Mutations in a nanobody designed against a MoaD family protein

The target, a MoaD family protein from Eubacteriales: MIEIRLKTILGIVNLVGGLKEQKVYIEQDARVFDLLEILVLKYGHEFKQKIFDDSMEINRGIAMFINGRNIYALDGLKTKLCLGDEFLIFPPVGGG

The starting nanobody (VHH): QVQLQESGGGLVQAGGSLRLSCAASGRTISSRAMGWFRQAPGKEREFVAAVRGSAGRTYNADSVKGRFTISRDNAKNTVSLQMNSLKPEDTAVYYCAAVGYDEETDKFKEYWGQGTQVTVSS

Co-folded model of the target and the binder:
């Protein structure tokens, strides 16, 4: 098992139990999509609807970072997680 | 595509036991995550239990911990939910679900069964 630090901000905090930062334990060799599966299982429908659209694609404006790097500058959802990685979910921020 | 078929629902007295089964078919989900959700009349669907990954890590909602046990048979591509010490509050339609990342389409997918009724009488 490896320990990941999940960080959230703004409207996502309440969807993950009110914690701006929490530890998530996951299999060695896990990828971003594995972490998202765990979060959907733990936090249910409201979290899922914030992150995914009706087609189960990541909602526009959601950004995800590993140690400050946007995952789409890496391998996207297939990006490997390492022990002690910091994973940040950034919600859409509207211009209105 | 993935097809999910539940079985094992029915009427049982409080304190009793029931075992639900879910058979999965298709190319996408056999090694990913499968689980159970339930919906009581007038309430939102809620997570019950799931099993994920090749090592079969399990997750349970707090309301069913110690009473329900999820298991997976990879050879039969099935997931079962053993429900013990049933309470009237467990009465609901139970849905089998498969959720996960589909590497062939590079997208997350979710699939649902049609549901099976569990009724716990006092």
């Amino acid at each position: 098992m490896i320990e990941i630090r999940l960080k959230t901000i703004l409207g996502i905090v309440n969807l993950v139990g009110g914690l701006k930062e929490q530890k998530v334990y996951i299999e060695q060799d896990a990828r971003v999509f594995d972490l998202l599966e765990i979060l959907v299982l733990k936090y249910g429908h409201e979290f899922k609807q914030k992150i995914f659209d009706d087609s189960m694609e990541i909602n526009r404006g959601i950004a995800m970072f590993i140690n400050g790097r946007n995952i789409y500058a890496l391998d996207g959802l297939k990006t490997k997680l390492c022990l002690g990685d910091e994973f940040l979910i950034f919600p859409p921020v509207g211009g209105g | 595509q993935v097809q999910l078929q539940e079985s094992g629902g029915g009427l049982v007295q409080a304190g009793g036991s029931l075992r639900l089964s879910c058979a999965a078919s298709g190319r996408t989900i056999s090694s990913r995550a499968m689980g159970w959700f339930r919906q009581a009349p007038g309430k939102e669907r809620e997570f019950v239990a799931a099993v994920r990954g090749s090592a079969g890590r399990t997750y349970n909602a707090d309301s069913v911990k110690g009473r329900f046990t999820i298991s997976r048979d990879n050879a039969k591509n099935t997931v079962s939910l053993q429900m013990n010490s049933l309470k009237p509050e467990d009465t609901a339609v139970y849905y089998c679900a498969a959720v996960g990342y589909d590497e062939e389409t590079d997208k997350f997918k979710e699939y649902w069964g049609q549901g099976t009724q569990v009724t716990v009488s006092s």

The site centers on a target helix carrying Phe33, Asp34, Leu36, Glu37, Ile38, Val40 and Leu41. Around it lie a strand with Tyr25 and Ile26, the helical Lys48, and loop residues including Met1, Glu27, Phe52, Met56 and Leu77. Numbering is sequential along each chain and follows no antibody scheme. All structures and binding effects described here, however plausible, are computed and have not been measured. Each step mutates the current lead, initially the starting nanobody, and is compared with it.

Step 1 combines R32H in CDR1 with D106E in CDR3, and the variant is predicted to bind better. Binder Arg32 forms a salt bridge with target Glu37, whereas the shorter histidine only grazes it. Position 106 stays at the fringe of target Lys78. Elsewhere, binder Arg52 gains packing against target Glu27 and Asp34, and binder Val99 against Glu37, so closer packing may make up for the lost charge pair. Both mutations enter the current lead.

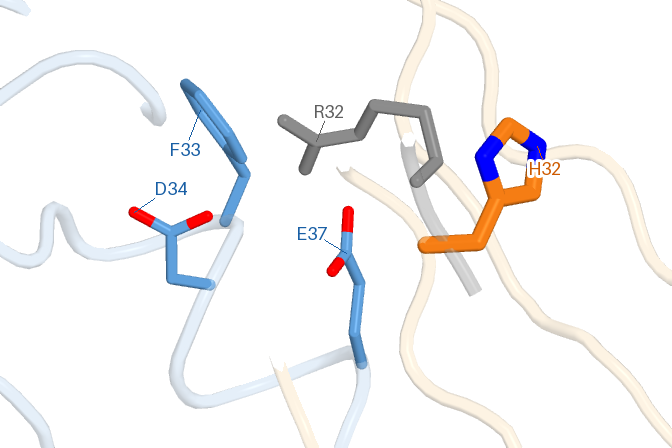
R32H beside target Phe33, Asp34 and Glu37, with the old side chain in gray, the new one in orange and target residues in blue. These views use one predicted model apiece and draw its polar contacts as dashes; the text counts only contacts that most of the models share.

Step 2 pairs R57V in CDR2 with V99T in CDR3 and ranks lower. In the current lead, Arg57 rests on target Met1 and Tyr25, and Val99 on target Glu37 and Leu41. The variant cannot be placed reliably, so its contacts are unknown. Threonine may be too polar beside Leu41, but the two effects cannot be separated here. Neither mutation is kept.

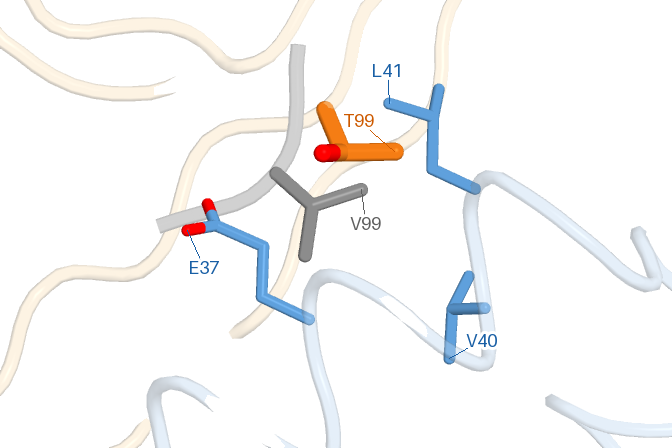
V99T with target Glu37, Val40 and Leu41.

In step 3, S31N in CDR1 and F108L in CDR3 are together expected to reduce affinity. Binder Ser31 is peripheral, but Phe108 nestles among target Phe33, Leu36, Glu37, Phe52, Met56 and Leu77. No dependable complex emerges. A plausible reading is that leucine, although hydrophobic, fills this broad patch less well than an aromatic ring. The pair is dropped.

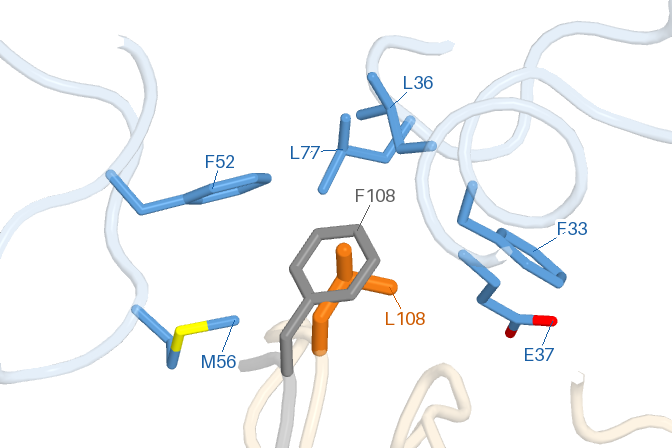
F108L with target Phe33, Leu36, Glu37, Phe52, Met56 and Leu77.

Step 4 introduces Y59N in CDR2 and A97M at the base of CDR3, and predicted binding is far weaker. Binder Tyr59 hydrogen-bonds to the backbone of target Tyr25 and leans on Ile38, while Ala97 just reaches target Leu41. The variant's binding mode is unresolved. Asparagine is probably too short to do both jobs of the tyrosine, and methionine may add crowding. The current lead stands.

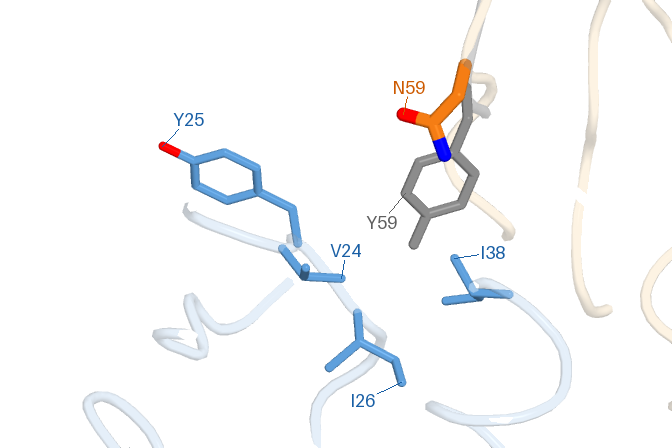
Y59N with target Val24, Tyr25, Ile26 and Ile38.

With R52L in CDR2 and E103M in CDR3, step 5 is predicted to bind worse. Binder Arg52 forms salt bridges with target Glu27, Asp34 and Glu37. Binder Glu103 pairs with target Arg31 and lies against Phe33 and Lys78. No trustworthy pose is found. Both replacements offer nonpolar side chains to charged partners, which may explain the decline, and both are discarded.

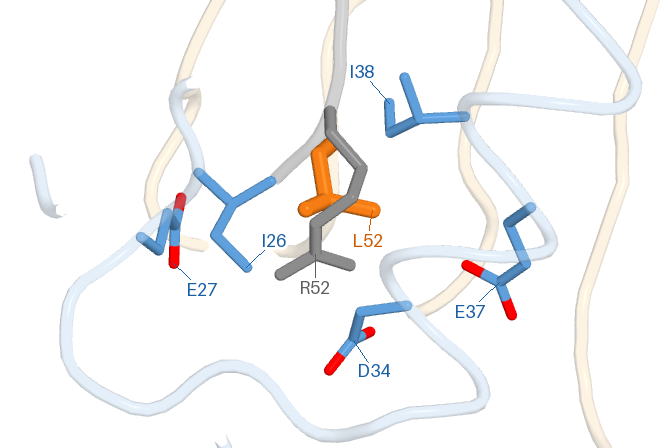
R52L with target Ile26, Glu27, Asp34, Glu37 and Ile38.

Step 6 makes S54R in CDR2 and V99F in CDR3, a combination expected to enhance affinity. Position 54 has no stable target contact before or after. Phe99 retains the valine's contact with target Glu37 and exchanges Leu41 for Val40, Phe52 and Met56, reaching the hydrophobic patch that binder Phe108 also uses. Binder Arg57 gains a hydrogen bond to the target Tyr25 backbone, while framework Phe37 and Phe47 lose some packing. The ring's wider coverage is the likelier source of the gain, though it is not tested alone. Both mutations are carried forward.

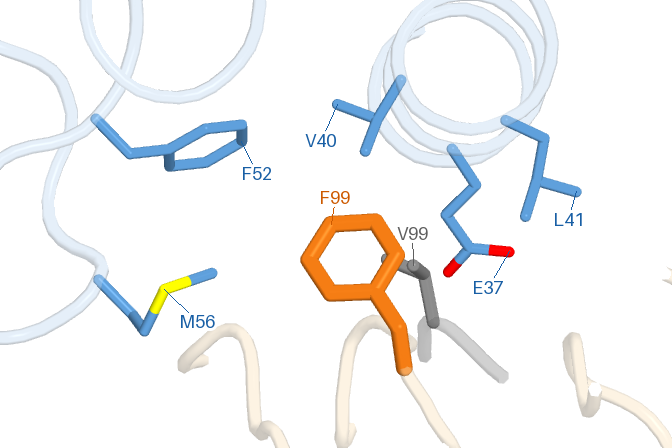
V99F with target Glu37, Val40, Leu41, Phe52 and Met56.

Step 7 brings together A50I and Y59T in CDR2 and Y101V in CDR3, and ranks far lower. In the current lead, Ala50 sits against target Leu41 and Tyr59 against Ile38 and Leu41. Binder Tyr101 covers target Phe33, Leu77 and Lys78, and its backbone hydrogen-bonds to Glu37. The variant has no well-defined placement. Losing both rings may strip away packing, while isoleucine could crowd Leu41. None is retained.

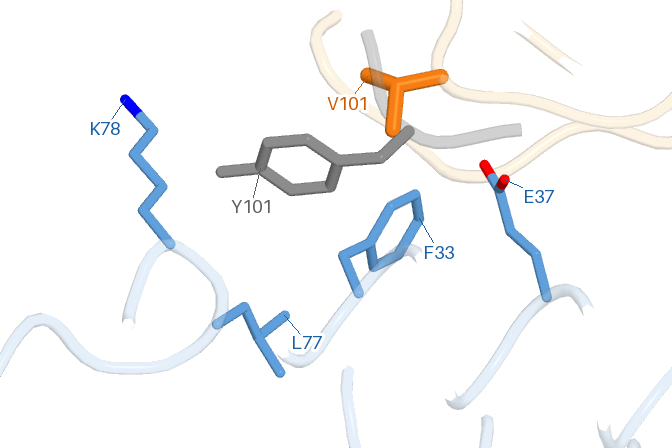
Y101V with target Phe33, Glu37, Leu77 and Lys78.

For step 8, Y59H in CDR2 with F99L in CDR3, the change is computed to be strongly unfavorable. It shrinks the binder side chain on target Ile38 and Leu41, along with the one spanning target Glu37, Val40, Phe52 and Met56. The model settles on no clear arrangement. Lost reach at either position could be responsible, and the current lead is unchanged.

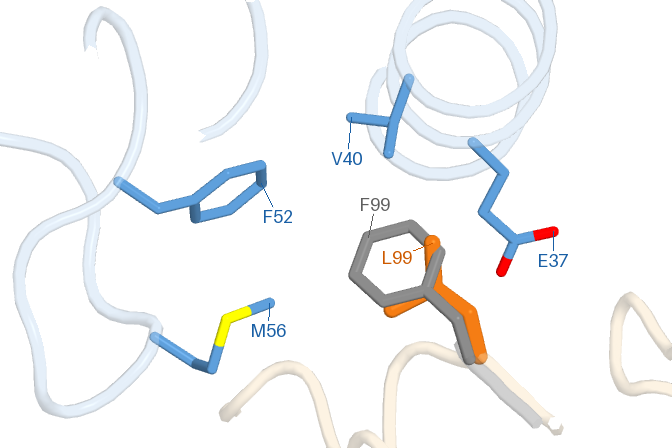
F99L with target Glu37, Val40, Phe52 and Met56.

Step 9 tests A33L in CDR1 and Y101F in CDR3, and predicted binding is weaker. Leu33 touches target Leu41 as the alanine does, and Phe101 preserves the tyrosine's packing and its backbone bond to target Glu37. Binder Lys107 gains contact with target Glu57, while binder Arg57 loses its bond to the target Tyr25 backbone. These small differences do not clearly explain the result. The pair is set aside.

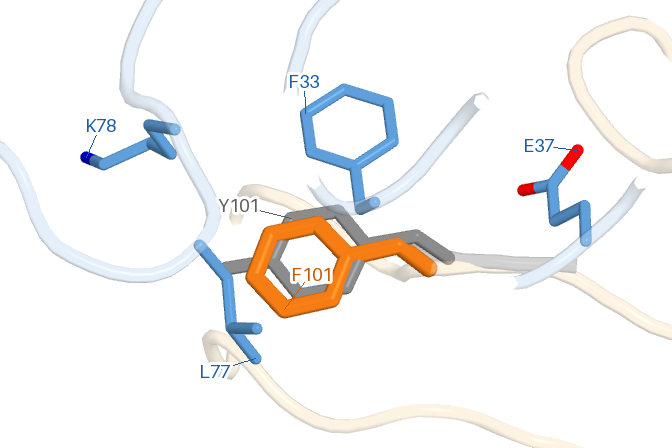
Y101F with target Phe33, Glu37, Leu77 and Lys78.

In step 10, R52S and G56T in CDR2 accompany G100F in CDR3, and the variant ranks higher. Ser52 gives up the arginine's salt bridges to target Glu27, Asp34 and Glu37, keeping a hydrogen bond to Glu27. Thr56 makes no lasting contact, and Phe100, like the glycine, only brushes Glu37. Framework Phe37 and Phe47 regain their packing on target Leu41 and Lys42, respectively, though some packing elsewhere is lost. The salt bridges are evidently dispensable in this combination. Unlike the leucine of step 5, a small polar residue may let the nanobody settle while still satisfying Glu27. All three mutations join the current lead.

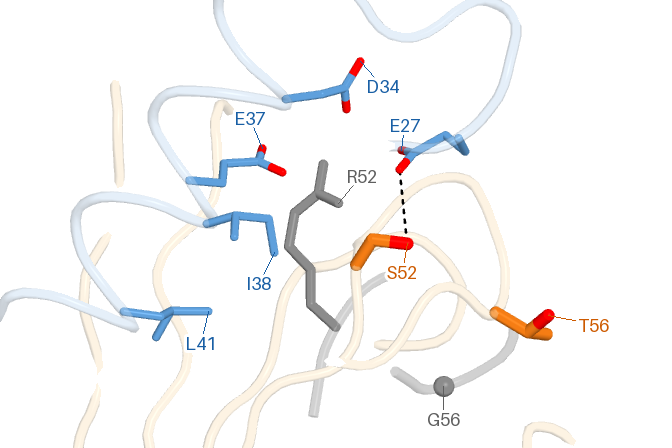
R52S and G56T with target Glu27, Asp34, Glu37, Ile38 and Leu41.

Step 11 combines G35S at the end of CDR1 with F108D and E110Y in CDR3, and is predicted to bind much worse. In the current lead, Gly35 skims target Leu41, Phe108 lies on target Phe33, Leu36, Phe52 and Met56, and Glu110 forms a salt bridge with target Lys48. The variant yields no credible pose. Aspartate would bring a charge into a hydrophobic patch and tyrosine cannot keep the salt bridge, so either could be costly. The mutations are dropped.

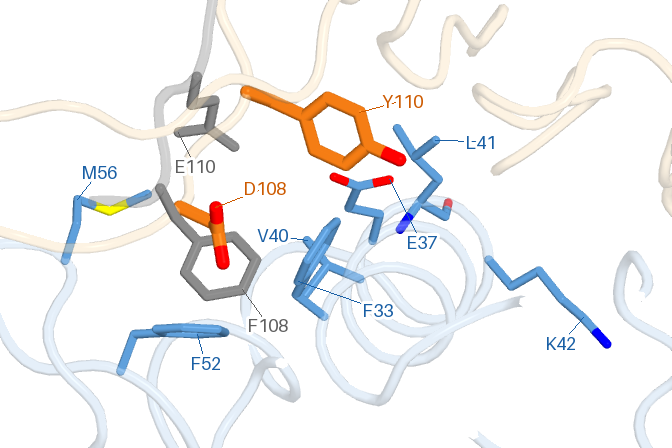
F108D and E110Y, laid onto the earlier design's pose, with target Phe33, Glu37, Val40, Leu41, Phe52 and Met56.

Step 12, with R57D and Y59H in CDR2 and F100H in CDR3, is expected to reduce affinity sharply. Binder Arg57 touches target Met1, Tyr59 engages the target Tyr25 backbone and Ile38, and Phe100 is marginal. How the variant would dock is uncertain. Aspartate could be repelled by nearby target Glu27, and histidine may not match the tyrosine's reach. The current lead stays.

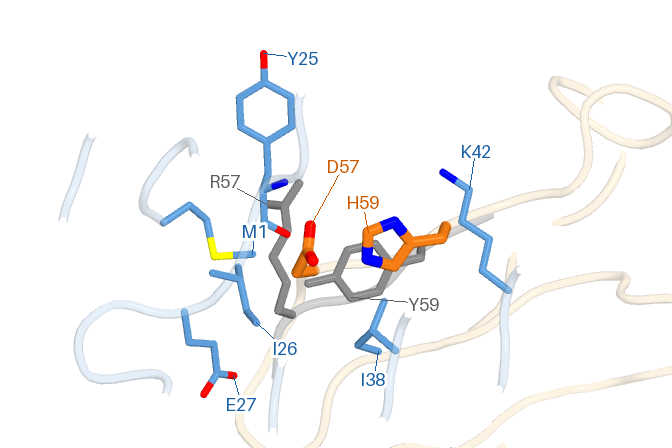
Y59H and R57D with target Met1, Tyr25, Ile26, Glu27, Ile38 and Lys42.

Step 13 places tryptophans in CDR2 and CDR3 through A55W and F100W, and ranks about the same. Where Ala55 only grazes target Glu27, Trp55 spreads over Glu27, Asp29, Ala30 and Asp34. Trp100 remains at the edge of target Glu37. Meanwhile, binder Ser52 loses its bond to Glu27 and binder Glu103 its salt bridge to target Arg31, so new packing may be offset by lost polar contacts. Neither mutation is adopted.

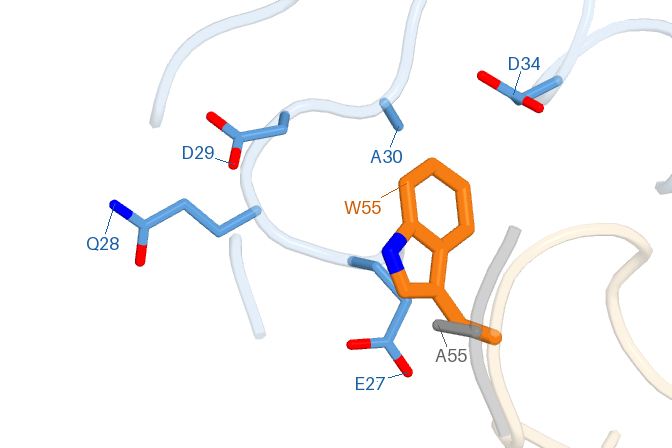
A55W with target Glu27, Gln28, Asp29, Ala30 and Asp34.

Step 14 is F100Y alone, in CDR3, and predicted binding is essentially unchanged. Either ring makes only glancing contact with target Glu37, and the added hydroxyl finds no evident partner. Phenylalanine is retained.

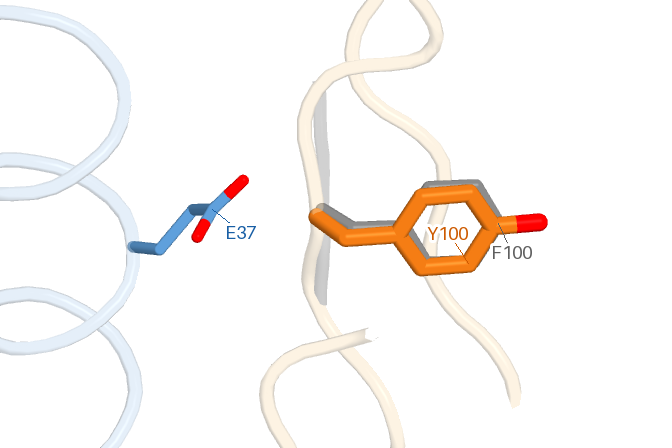
F100Y with target Glu37.

Step 15 makes R57V by itself in CDR2, and the change is computed to be favorable. In the current lead, Arg57 packs only against target Met1, whereas valine contacts Met1, Tyr25, Ile26 and Glu27. Binder His32 and the Ala33 backbone gain hydrogen bonds to target Glu37. Binder Arg54 loses a salt bridge with target Asp34 but also escapes the like charge of target Arg31. A compact, branched side chain seems to seat CDR2 more snugly against the strand. This suggests that the decline in step 2 came from V99T or from the different background. R57V enters the current lead.

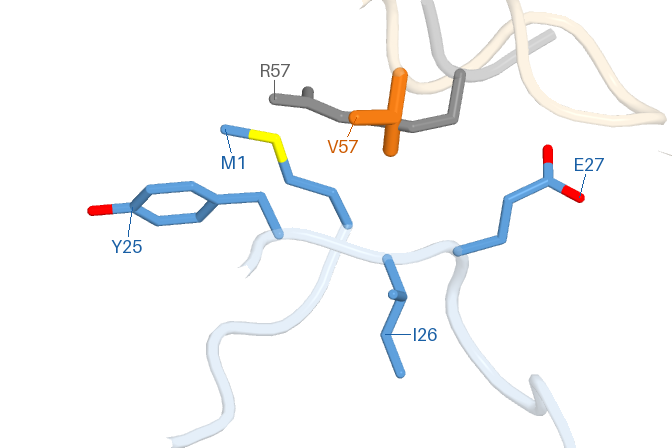
R57V with target Met1, Tyr25, Ile26 and Glu27.

In step 16, A55E and Y59P, both in CDR2, give far weaker predicted binding. Glu55 keeps the alanine's backbone hydrogen bond to target Glu27, but Pro59 loses both the bond to the target Tyr25 backbone and the packing on Ile38. Binder His32 and Ala33 also lose their hydrogen bonds to target Glu37. Removal of the tyrosine is the likelier cause, although a new negative charge near Glu27 may contribute. Both are rejected.

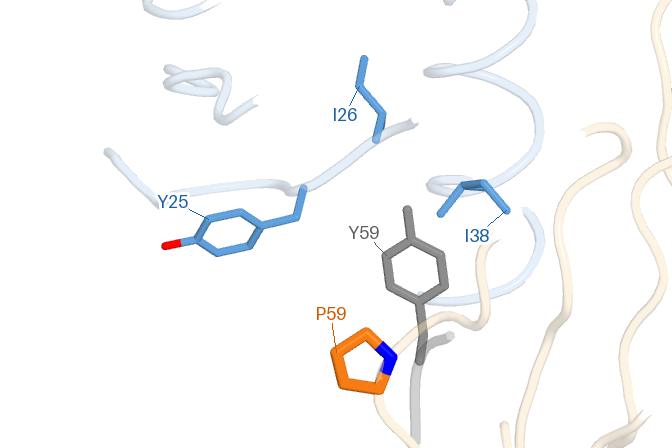
Y59P with target Tyr25, Ile26 and Ile38.

Step 17 pairs S31G in CDR1 with E104D in CDR3 and is expected to leave affinity about the same. Binder position 31 scarcely meets target Asp34 in either form, and position 104 has no persistent partner, consistent with a neutral result. The current lead is kept.

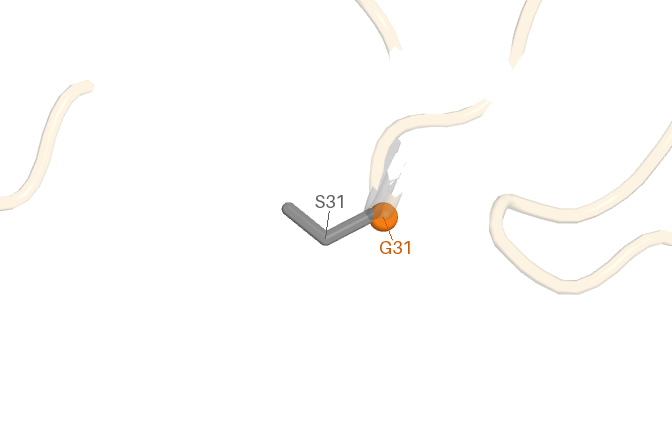
S31G, with no target residue near enough to be drawn.

Step 18 combines E104D with K109Y, both in CDR3, and ranks about level with the current lead. Asp104 again makes no stable contact, and Tyr109, like the lysine, only skirts target Met56. The ring apparently adds little packing from this position, and neither mutation is kept.

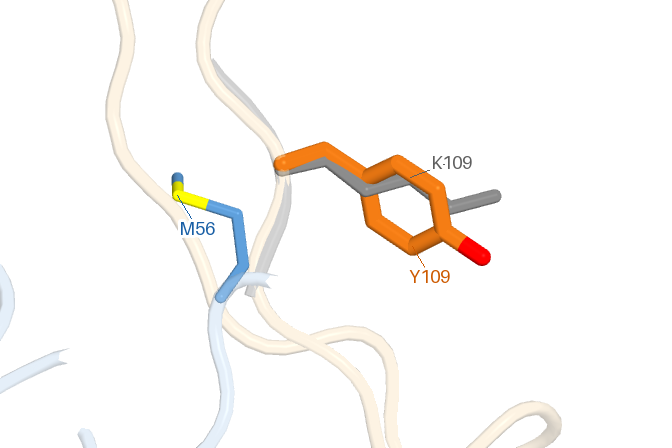
K109Y with target Met56.

The best design overall is that of step 15, which carries R32H, R52S, S54R, G56T, R57V, V99F, G100F and D106E. It ranks far higher than the starting nanobody, and its interface is modelled with confidence.

Its sequence is: QVQLQESGGGLVQAGGSLRLSCAASGRTISSHAMGWFRQAPGKEREFVAAVSGRATVTYNADSVKGRFTISRDNAKNTVSLQMNSLKPEDTAVYYCAAFFYDEETEKFKEYWGQGTQVTVSS

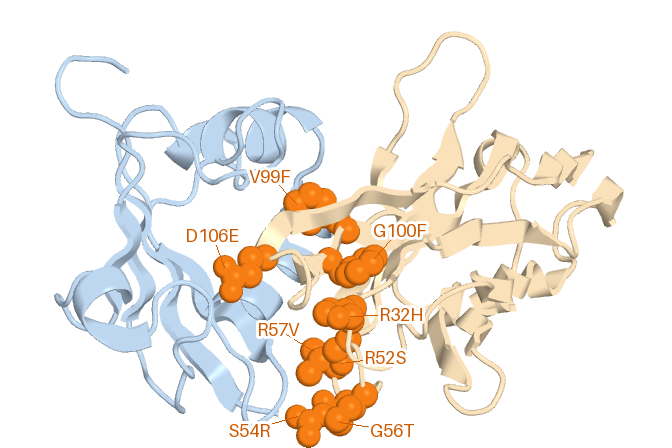
The final complex, with the target in pale blue, the binder in pale orange and side chains that differ from the start as orange spheres.

Against this target, the predictions favor aromatic rings at binder positions 99 and 108, covering target Phe52, Met56 and their hydrophobic neighbors, and tyrosine at 101 over target Phe33 and Leu77. Binder Tyr59 appears especially important for engaging the target Tyr25 backbone and Ile38: every variant lacking it ranks far lower, though each carries other mutations. Beside it, a compact valine at 57 suits the target strand, the only gain traced to a single mutation.

The acidic target residues are served largely by hydrogen bonds in the final model: Glu27 by binder Ser52, Thr56 and the CDR2 backbone, and Glu37 by binder His32 and the backbones of Ala33 and Tyr101. Binder Arg54 adds a salt bridge to target Glu27, and Glu110 one to target Lys48, while binder Phe37, Phe47 and Ala50 enclose target Leu41. The changes to avoid, inferred from combined mutations, are shrinking the rings at 59, 99, 101 or 108, putting charge in the hydrophobic patch, enlarging Ala33 or Ala50, and adding acidic side chains near target Glu27. Conservative changes at binder positions 100 and 104, and the mutations S31G and K109Y, are predicted to matter little.